A long face built from helices, lined with aliphatic side chains and interrupted by glutamines and charged residues, poses a double problem: a binder has to cover hydrocarbon while leaving polar groups a partner or access to water. Such was the site on the flagellar biosynthesis protein FlgE from Methylophaga lonarensis.

Target sequence: MIGEFSMSNIPAIQSAMTGIQSGISKINRNAADIASQSVAGDAADLTRSLIDMRQNQLQVEASIKVVKTSNEVLGSLLDVKA

The starting design was a two-helix minibinder of 81 residues: MEEEEKDEEEEEYERQIKESVRRELKKQIEKLEERAEILEKVIKDFKKTGNKPLIKILEFALKSLIKLIKKLKELKEEIKE

Co-folded model of the target and the binder:
Amino acid sequence: MIGEFSMSNIPAIQSAMTGIQSGISKINRNAADIASQSVAGDAADLTRSLIDMRQNQLQVEASIKVVKTSNEVLGSLLDVKA
Amino acid sequence: MEEEEKDEEEEEYERQIKESVRRELKKQIEKLEERAEILEKVIKDFKKTGNKPLIKILEFALKSLIKLIKKLKELKEEIKE
Repeated sequence: MIGEFSMSNIPAIQSAMTGIQSGISKINRNAADIASQSVAGDAADLTRSLIDMRQNQLQVEASIKVVKTSNEVLGSLLDVKA
Repeated sequence: MEEEEKDEEEEEYERQIKESVRRELKKQIEKLEERAEILEKVIKDFKKTGNKPLIKILEFALKSLIKLIKKLKELKEEIKE
């Protein structure tokens, strides 16, 4: 099962979608923290929240690429069938 | 004909996966859009005070959200039934 699992693109799509969901949840928290820290005037926390937000954005963008690539492979498999 | 039935099952499975992905992307886009709207209001209020370095940090964060929303919408459009 695990060996055959590595030959399927569907688990990659599902895993990448989980990464998108998790990353966006973190990005939303980062944005909320940035807004709150802006009111409080806490520059050190603001900078840290912004850095974290950028790191989470890059991770989401990587997951977006996985979904895109896996979707292209999945569509290609159906074309060969046709 | 069994091969034809398997092909139809694969097409339906792919369609269901694409629909699920599109639905989740829509949900995530909506969450980010709500956050961006809130951040826009915060920036508008801070512009009244003239704290320029803080406004720039907030604007960078908003620009990052908008860029990500655009990438998610592009991905959603690439995943069609």

All structures and binding changes described here were predicted by computation, and none was observed in an experiment. Each mutant was made from, and compared with, the template, meaning the best design up to that point. Residues belong to the binder unless identified as the target's.

Mutant 1, L25F+R35K, ranked far worse than the starting design. In the template's first helix, L25 lay against target M17, and R35 against target A31 and A32. The mutant could not be placed reliably on the target, so there were no new contacts to explain the loss or to divide it between the substitutions.

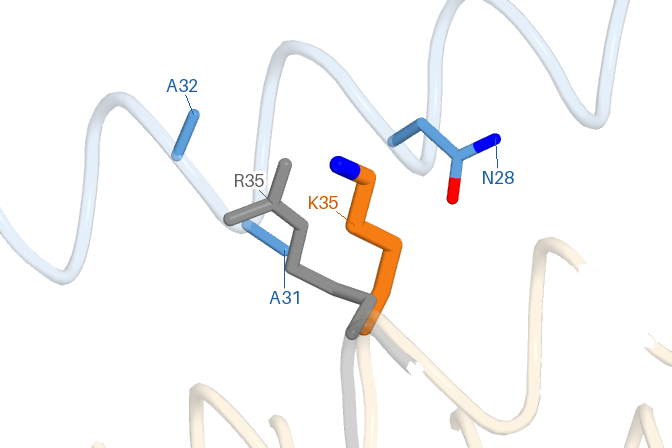
R35K near target N28, A31 and A32, with the old side chain in gray, the new one in orange and target residues in blue. Throughout, dashed lines are the polar contacts of just the one model drawn; the description keeps to bonds found in a majority of the models.

Mutant 2, D7E+L65F, was disfavored by the calculation. In the second helix, F65 kept the leucine's contact with target M53 and also reached target I27, while E7 lost the aspartate's contact with target K81. K71 gained a salt bridge to target E61. The added contacts did not explain the decline, although a rigid ring may have fitted less comfortably than leucine.

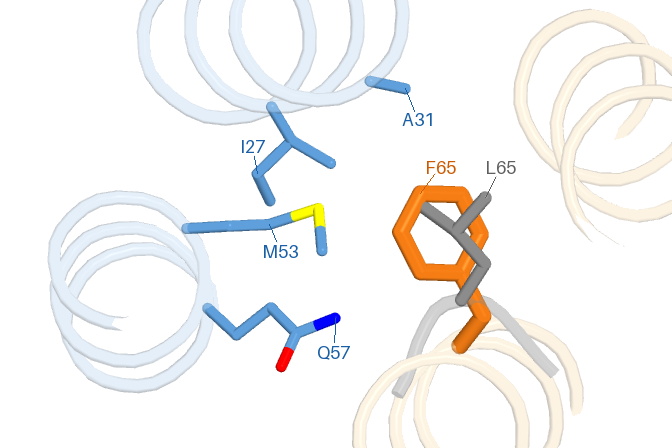
L65F among target I27, A31, M53 and Q57.

For mutant 3, E8R+E14D+K31L, the predicted effect was strongly negative. Position 8 stayed off the interface, and position 31 only grazed target N28 with either side chain. E14 had spanned target L74 and L78, whereas the shorter D14 reached only the first. Losing a methylene and holding a charge beside leucines plausibly hurt, but that substitution was not tested alone.

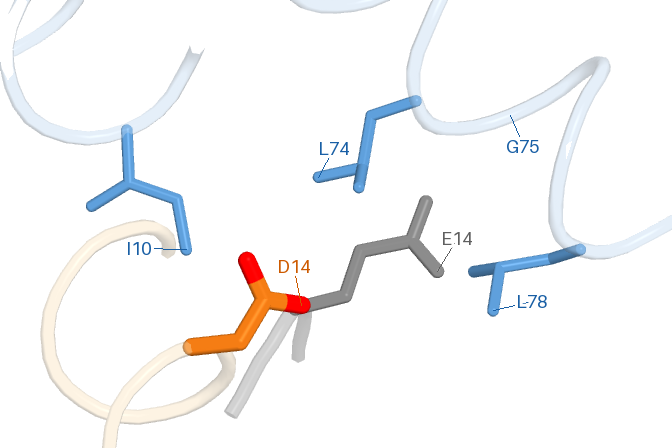
E14D beside target I10, L74 and L78.

Mutant 4, L25Y+L68F, was expected to reduce affinity sharply. Position 25 traded target M17 for target I20. L68 had rested on target V60, and F68 spread to target I24, I27, Q57 and E61 as well. The binder shifted, separating E14 from target L74 and L72 from target I64, which suggested that the rings took more room than the original fit allowed.

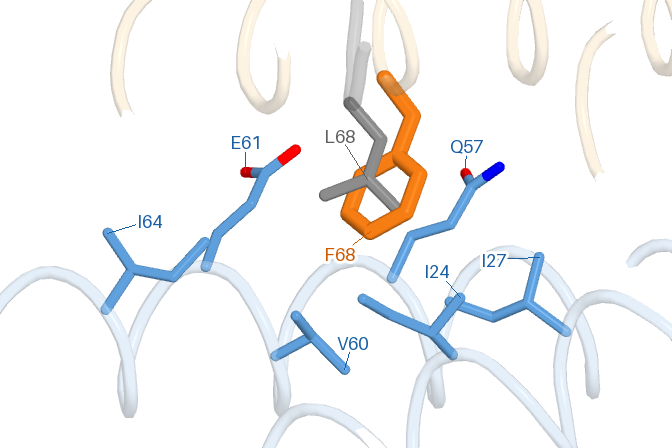
L68F surrounded by target I24, I27, Q57, V60, E61 and I64.

Mutant 5, K18Q+E24I, ranked better and became the template. K18 had hardly reached target N71, whereas Q18 hydrogen-bonded to it and lay against target L74. I24 gave up the glutamate's hydrogen bond to target Q21 but stayed in contact with target M17 and Q21. A neutral amide beside an asparagine and hydrocarbon beside a methionine were both plausible gains, though their shares could not be separated.

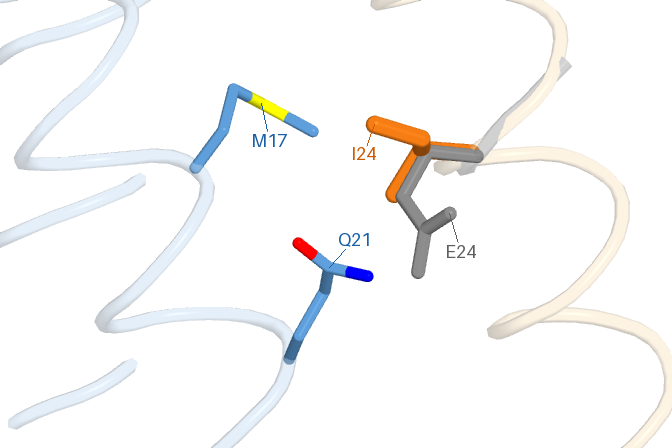
E24I next to target M17 and Q21.

Mutant 6, E2D+I17F, left the ranking essentially unchanged and was not kept. Position 2, in the N-terminal loop, had no lasting contact in either form. I17 had touched target I10, and F17 extended to target I13 and Q14. There seemed to be room for a ring, but no reward for it.

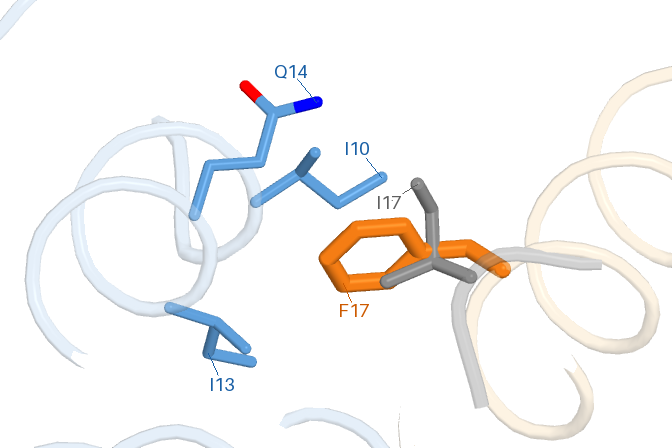
I17F with target I10, I13 and Q14.

Mutant 7, I17H+R35Y+K67E, was heavily disfavored by the calculation. In the template, I17 covered target I10, R35 lay over target A31 and A32, and K67 brushed target Q57. No dependable binding arrangement emerged for the mutant, leaving the cause unresolved. Like mutant 1, it replaced R35, but in both cases other substitutions could have been responsible.

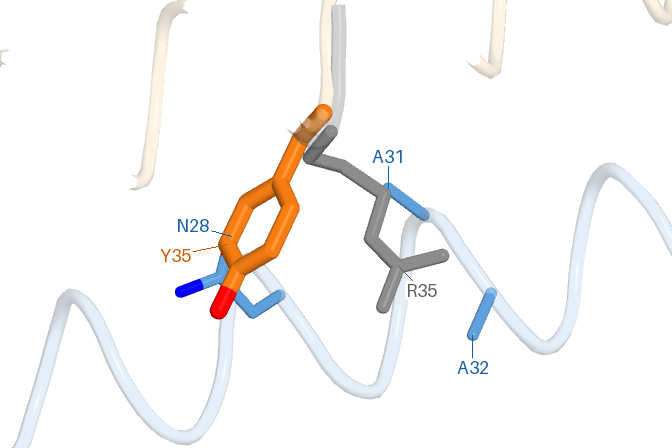
R35Y near target N28, A31 and A32, with the mutant superimposed on the template's pose.

For mutant 8, E3P+E14I+D45Y, the predicted effect was positive, and all three substitutions entered the template. Positions 3 and 45 made no stable target contact before or after. E14, which in the preceding template touched target I10 and L74, gave way to an isoleucine against target L74 and L78. Nearby, R15 reached target L78, while E10 met target I2 and hydrogen-bonded to the backbone of target G3. Replacing a carboxylate with hydrocarbon among leucines was the likeliest explanation, though indirect effects of the other two substitutions remained possible.

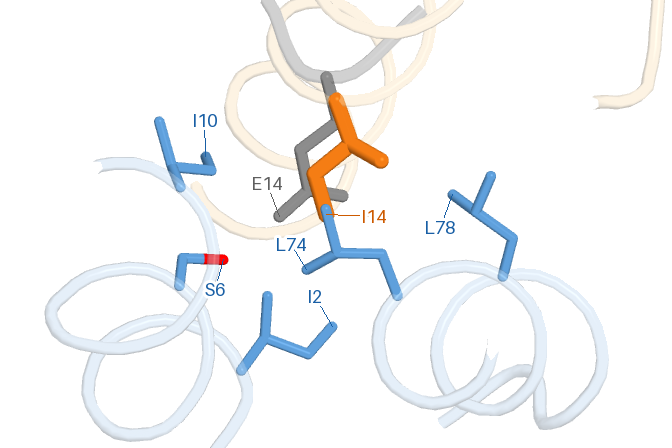
E14I among target I2, S6, I10, L74 and L78.

Mutant 9, A61L+S64G, ranked level with the new template, which was retained. A61 had touched only target M53; L61 added target L50 and R54 and a backbone hydrogen bond with target Q57. Position 64 lost its own backbone hydrogen bond with that glutamine, and F46 and L58 left target V39 and S38, respectively. Gains and losses may have cancelled.

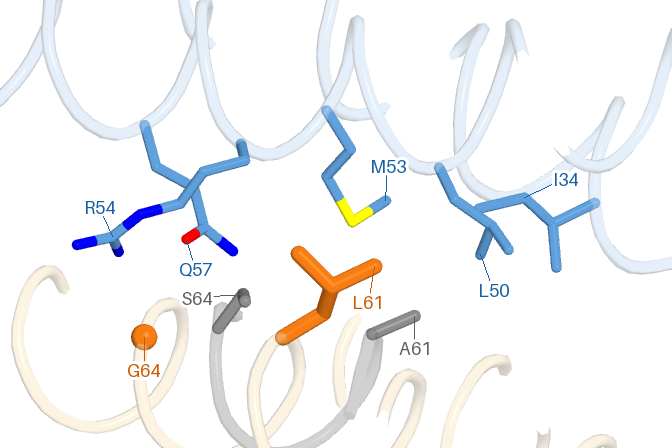
A61L+S64G beside target I34, L50, M53, R54 and Q57.

Mutant 10, V21Y+K67N, was expected to reduce affinity. Y21 kept the valine's contact with target M17 and added target I13. K67 had skimmed target Q57 and E61, N67 skimmed only the glutamine, and R15 slipped off target L78. A bulky phenol may have suited the valine's place poorly, although the loss of lysine's charge near a glutamate could also have mattered.

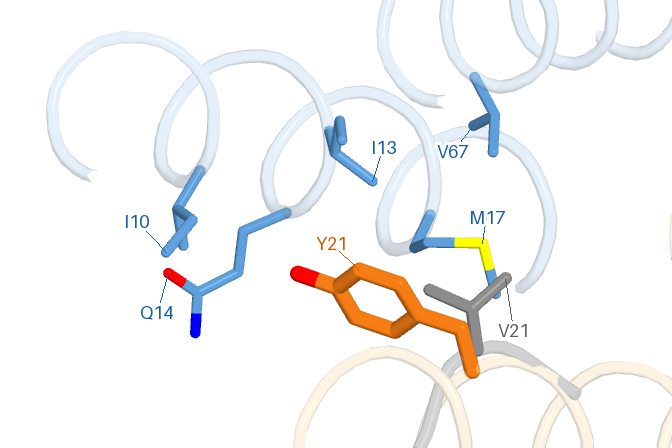
V21Y near target I10, I13, Q14, M17 and V67.

The predicted effect of mutant 11, E5G+I17F, was neutral, and the template stood. Position 5 remained away from the target. F17 again widened the contact from target I10 to target I13 and Q14, this time including target L74. Elsewhere, S64 gained a hydrogen bond to target Q57, while K67 approached the like charge of target R54. Broader coverage again brought no net benefit.

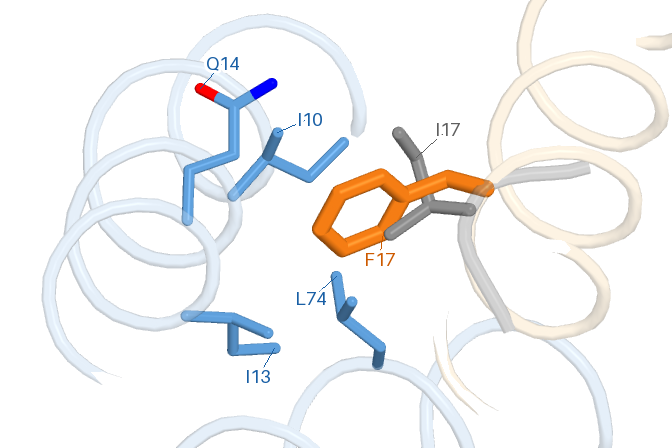
I17F alongside target I10, I13, Q14 and L74.

Mutant 12, A61N+L72H+I79Y, ranked much worse. Position 61 moved from target M53 to target L50, hydrogen-bonding to its backbone. In the C-terminal loop, Y79 stayed on target N71 and bonded to the backbone of target V67. H72 retained the leucine's neighbors, target I24 and I64, while E10 lost its hold on target I2 and G3. A polar imidazole between isoleucines was a plausible cost that the new hydrogen bonds did not repay, though its role was not isolated.

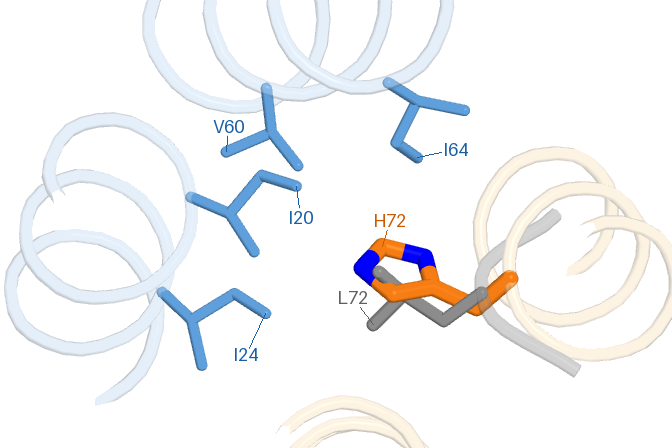
L72H among target I20, I24, V60 and I64.

Mutant 13, E10D+V21P+A61L, was strongly disfavored by the calculation. The shorter D10 no longer reached target I2 or the backbone of target G3, and P21 scarcely met target M17, on which valine had rested. L61 made the same contacts as in mutant 9. The binder shifted, pulling Y13 off target I10 and I14 off target L74. Proline lacks the backbone NH that a helix relies on, so distortion of the first helix was a reasonable suspicion.

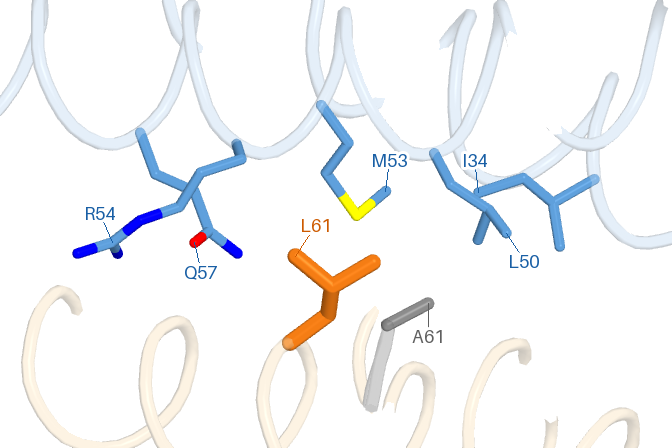
A61L with target I34, L50, M53, R54 and Q57.

For mutant 14, E11W+L68F+I79Q, the predicted effect was negative. W11 extended the glutamate's contact with target L78 to target I2, L77 and K81, and F68 again spread well beyond target V60. Q79, however, only grazed target N71, against which isoleucine had rested, and Q18 lost its hydrogen bond to that asparagine. The larger rings may have won their contacts at the expense of existing ones.

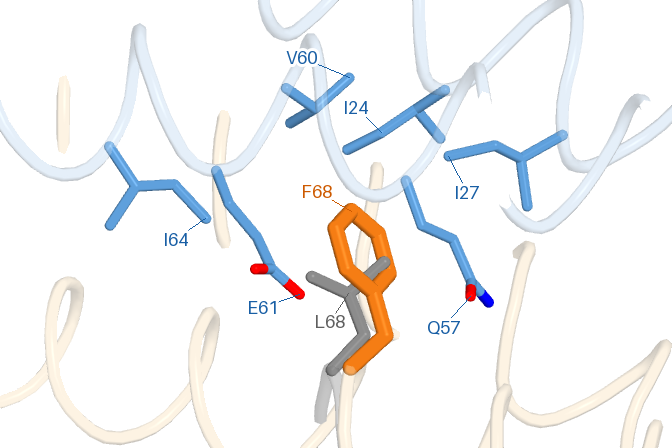
L68F beside target I24, I27, Q57, V60, E61 and I64.

Mutant 15, A61L+I79M, was neither favored nor disfavored, and was set aside. M79 lay on target N71 as isoleucine had. L61 once more reached past target M53 to target L50 and R54, while F46 and L58 again left target V39 and S38. Because S64 was intact here, this trade appeared to come with the leucine.

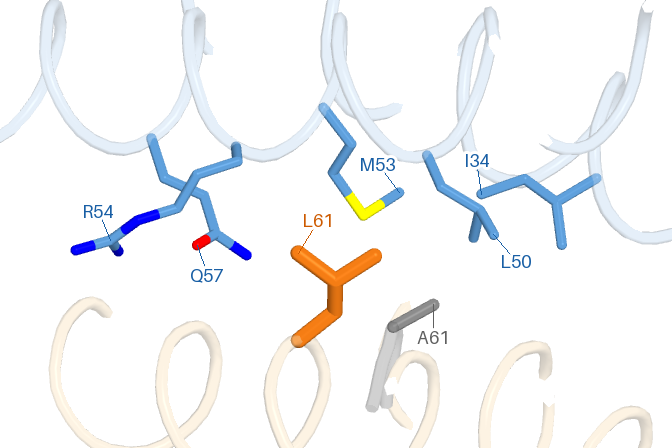
A61L amid target I34, L50, M53, R54 and Q57.

Mutant 16, I17F+Q28E, was expected to leave affinity about where it was, and the template was kept. F17 repeated its wider contacts from mutant 11. E28 lay on target Q21 and I24 just as glutamine had, suggesting that this position could accept a charge when the shape was preserved.

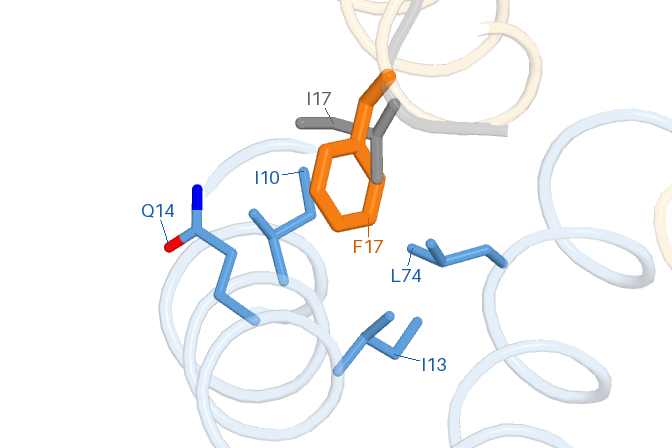
I17F near target I10, I13, Q14 and L74.

Mutant 17, I14V+I57V+L65M, ranked about the same as the template and did not replace it. V14 still spanned target L74 and L78, V57 settled onto target L46 and L50, which isoleucine had only brushed, and M65 added target A31 to target M53. Some contacts lapsed, including that of F60 with target L50. Modest exchanges among nonpolar side chains seemed to be tolerated.

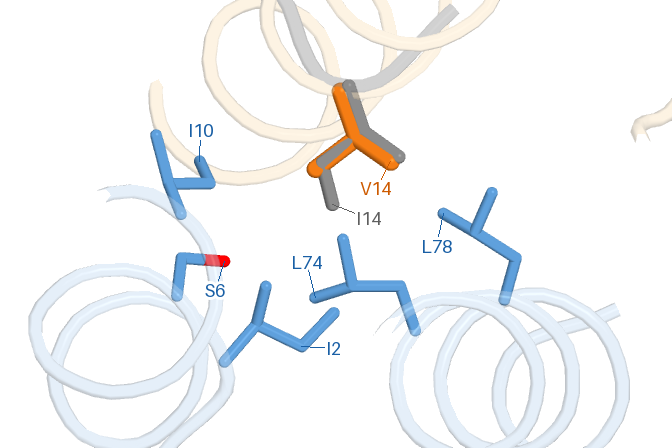
I14V beside target I2, S6, I10, L74 and L78.

Mutant 18, D7Q+A61S+K67Y, had no appreciable predicted effect and was not adopted. Q7 touched target I2 as aspartate had, and position 61 switched from target M53 to target I34. Y67 lay against target E61, which K67 had merely skimmed, but K71 lost that glutamate and S64 lost its backbone hydrogen bond with target Q57. The result looked like an even exchange.

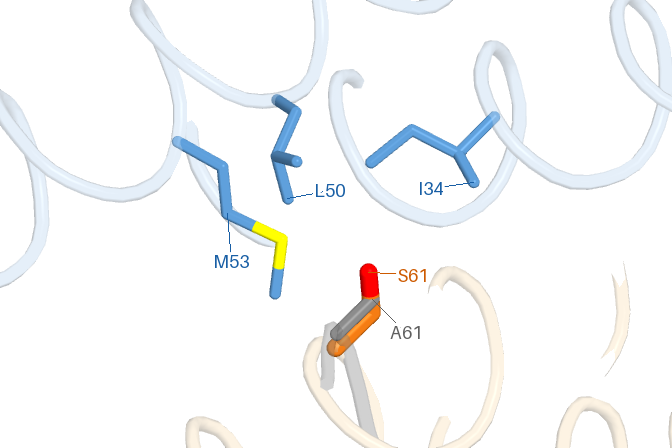
A61S near target I34, L50 and M53.

The best design overall was mutant 8, which carried E3P+E14I+K18Q+E24I+D45Y relative to the start. It ranked far better than the starting design, and its interface was predicted with confidence.

Final sequence: MEPEEKDEEEEEYIRQIQESVRRILKKQIEKLEERAEILEKVIKYFKKTGNKPLIKILEFALKSLIKLIKKLKELKEEIKE

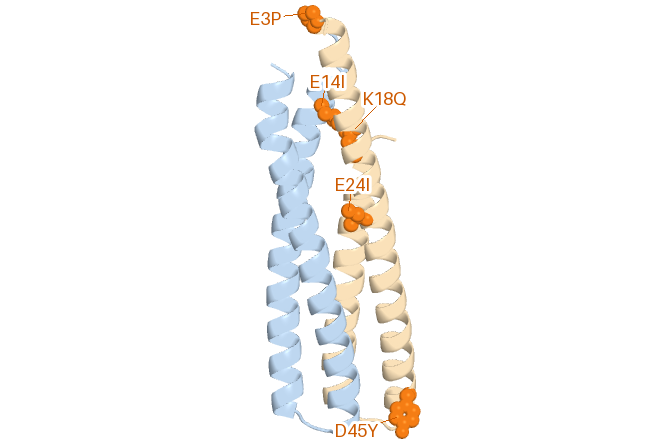
The whole final complex, with the target in pale blue, the binder in pale orange and the side chains that differ from the start as orange spheres.

For this target, the predictions favored a long strip of moderately sized aliphatic side chains. On the first helix, that meant isoleucine or valine at 14 against target L74 and L78, isoleucine or phenylalanine at 17 on target I10, and V21, I24 and L25 around target M17. On the second, it meant leucine or methionine at 65 on target M53, with L68, L72 and L75 along target V60, I64 and V67. F46, L54 and L58 covered the far end near target S38. The favored design also gave polar groups partners: E10 hydrogen-bonded to the backbone of target G3 and Q18 to target N71, while K71 and E78 formed salt bridges with target E61 and K68.

The things to avoid were inferred from combined substitutions, so each remained tentative: aromatic rings at 21, 25, 65 or 68, a carboxylate at 14, histidine at 72, proline in the middle of the first helix, a shortened E10, and replacement of R35. Extra contact area, as at 17 and 61, was not enough to improve the ranking. The predictions instead favored designs that replaced charges beside the target's nonpolar patches with uncharged side chains of similar size, leaving the fit of the helices intact.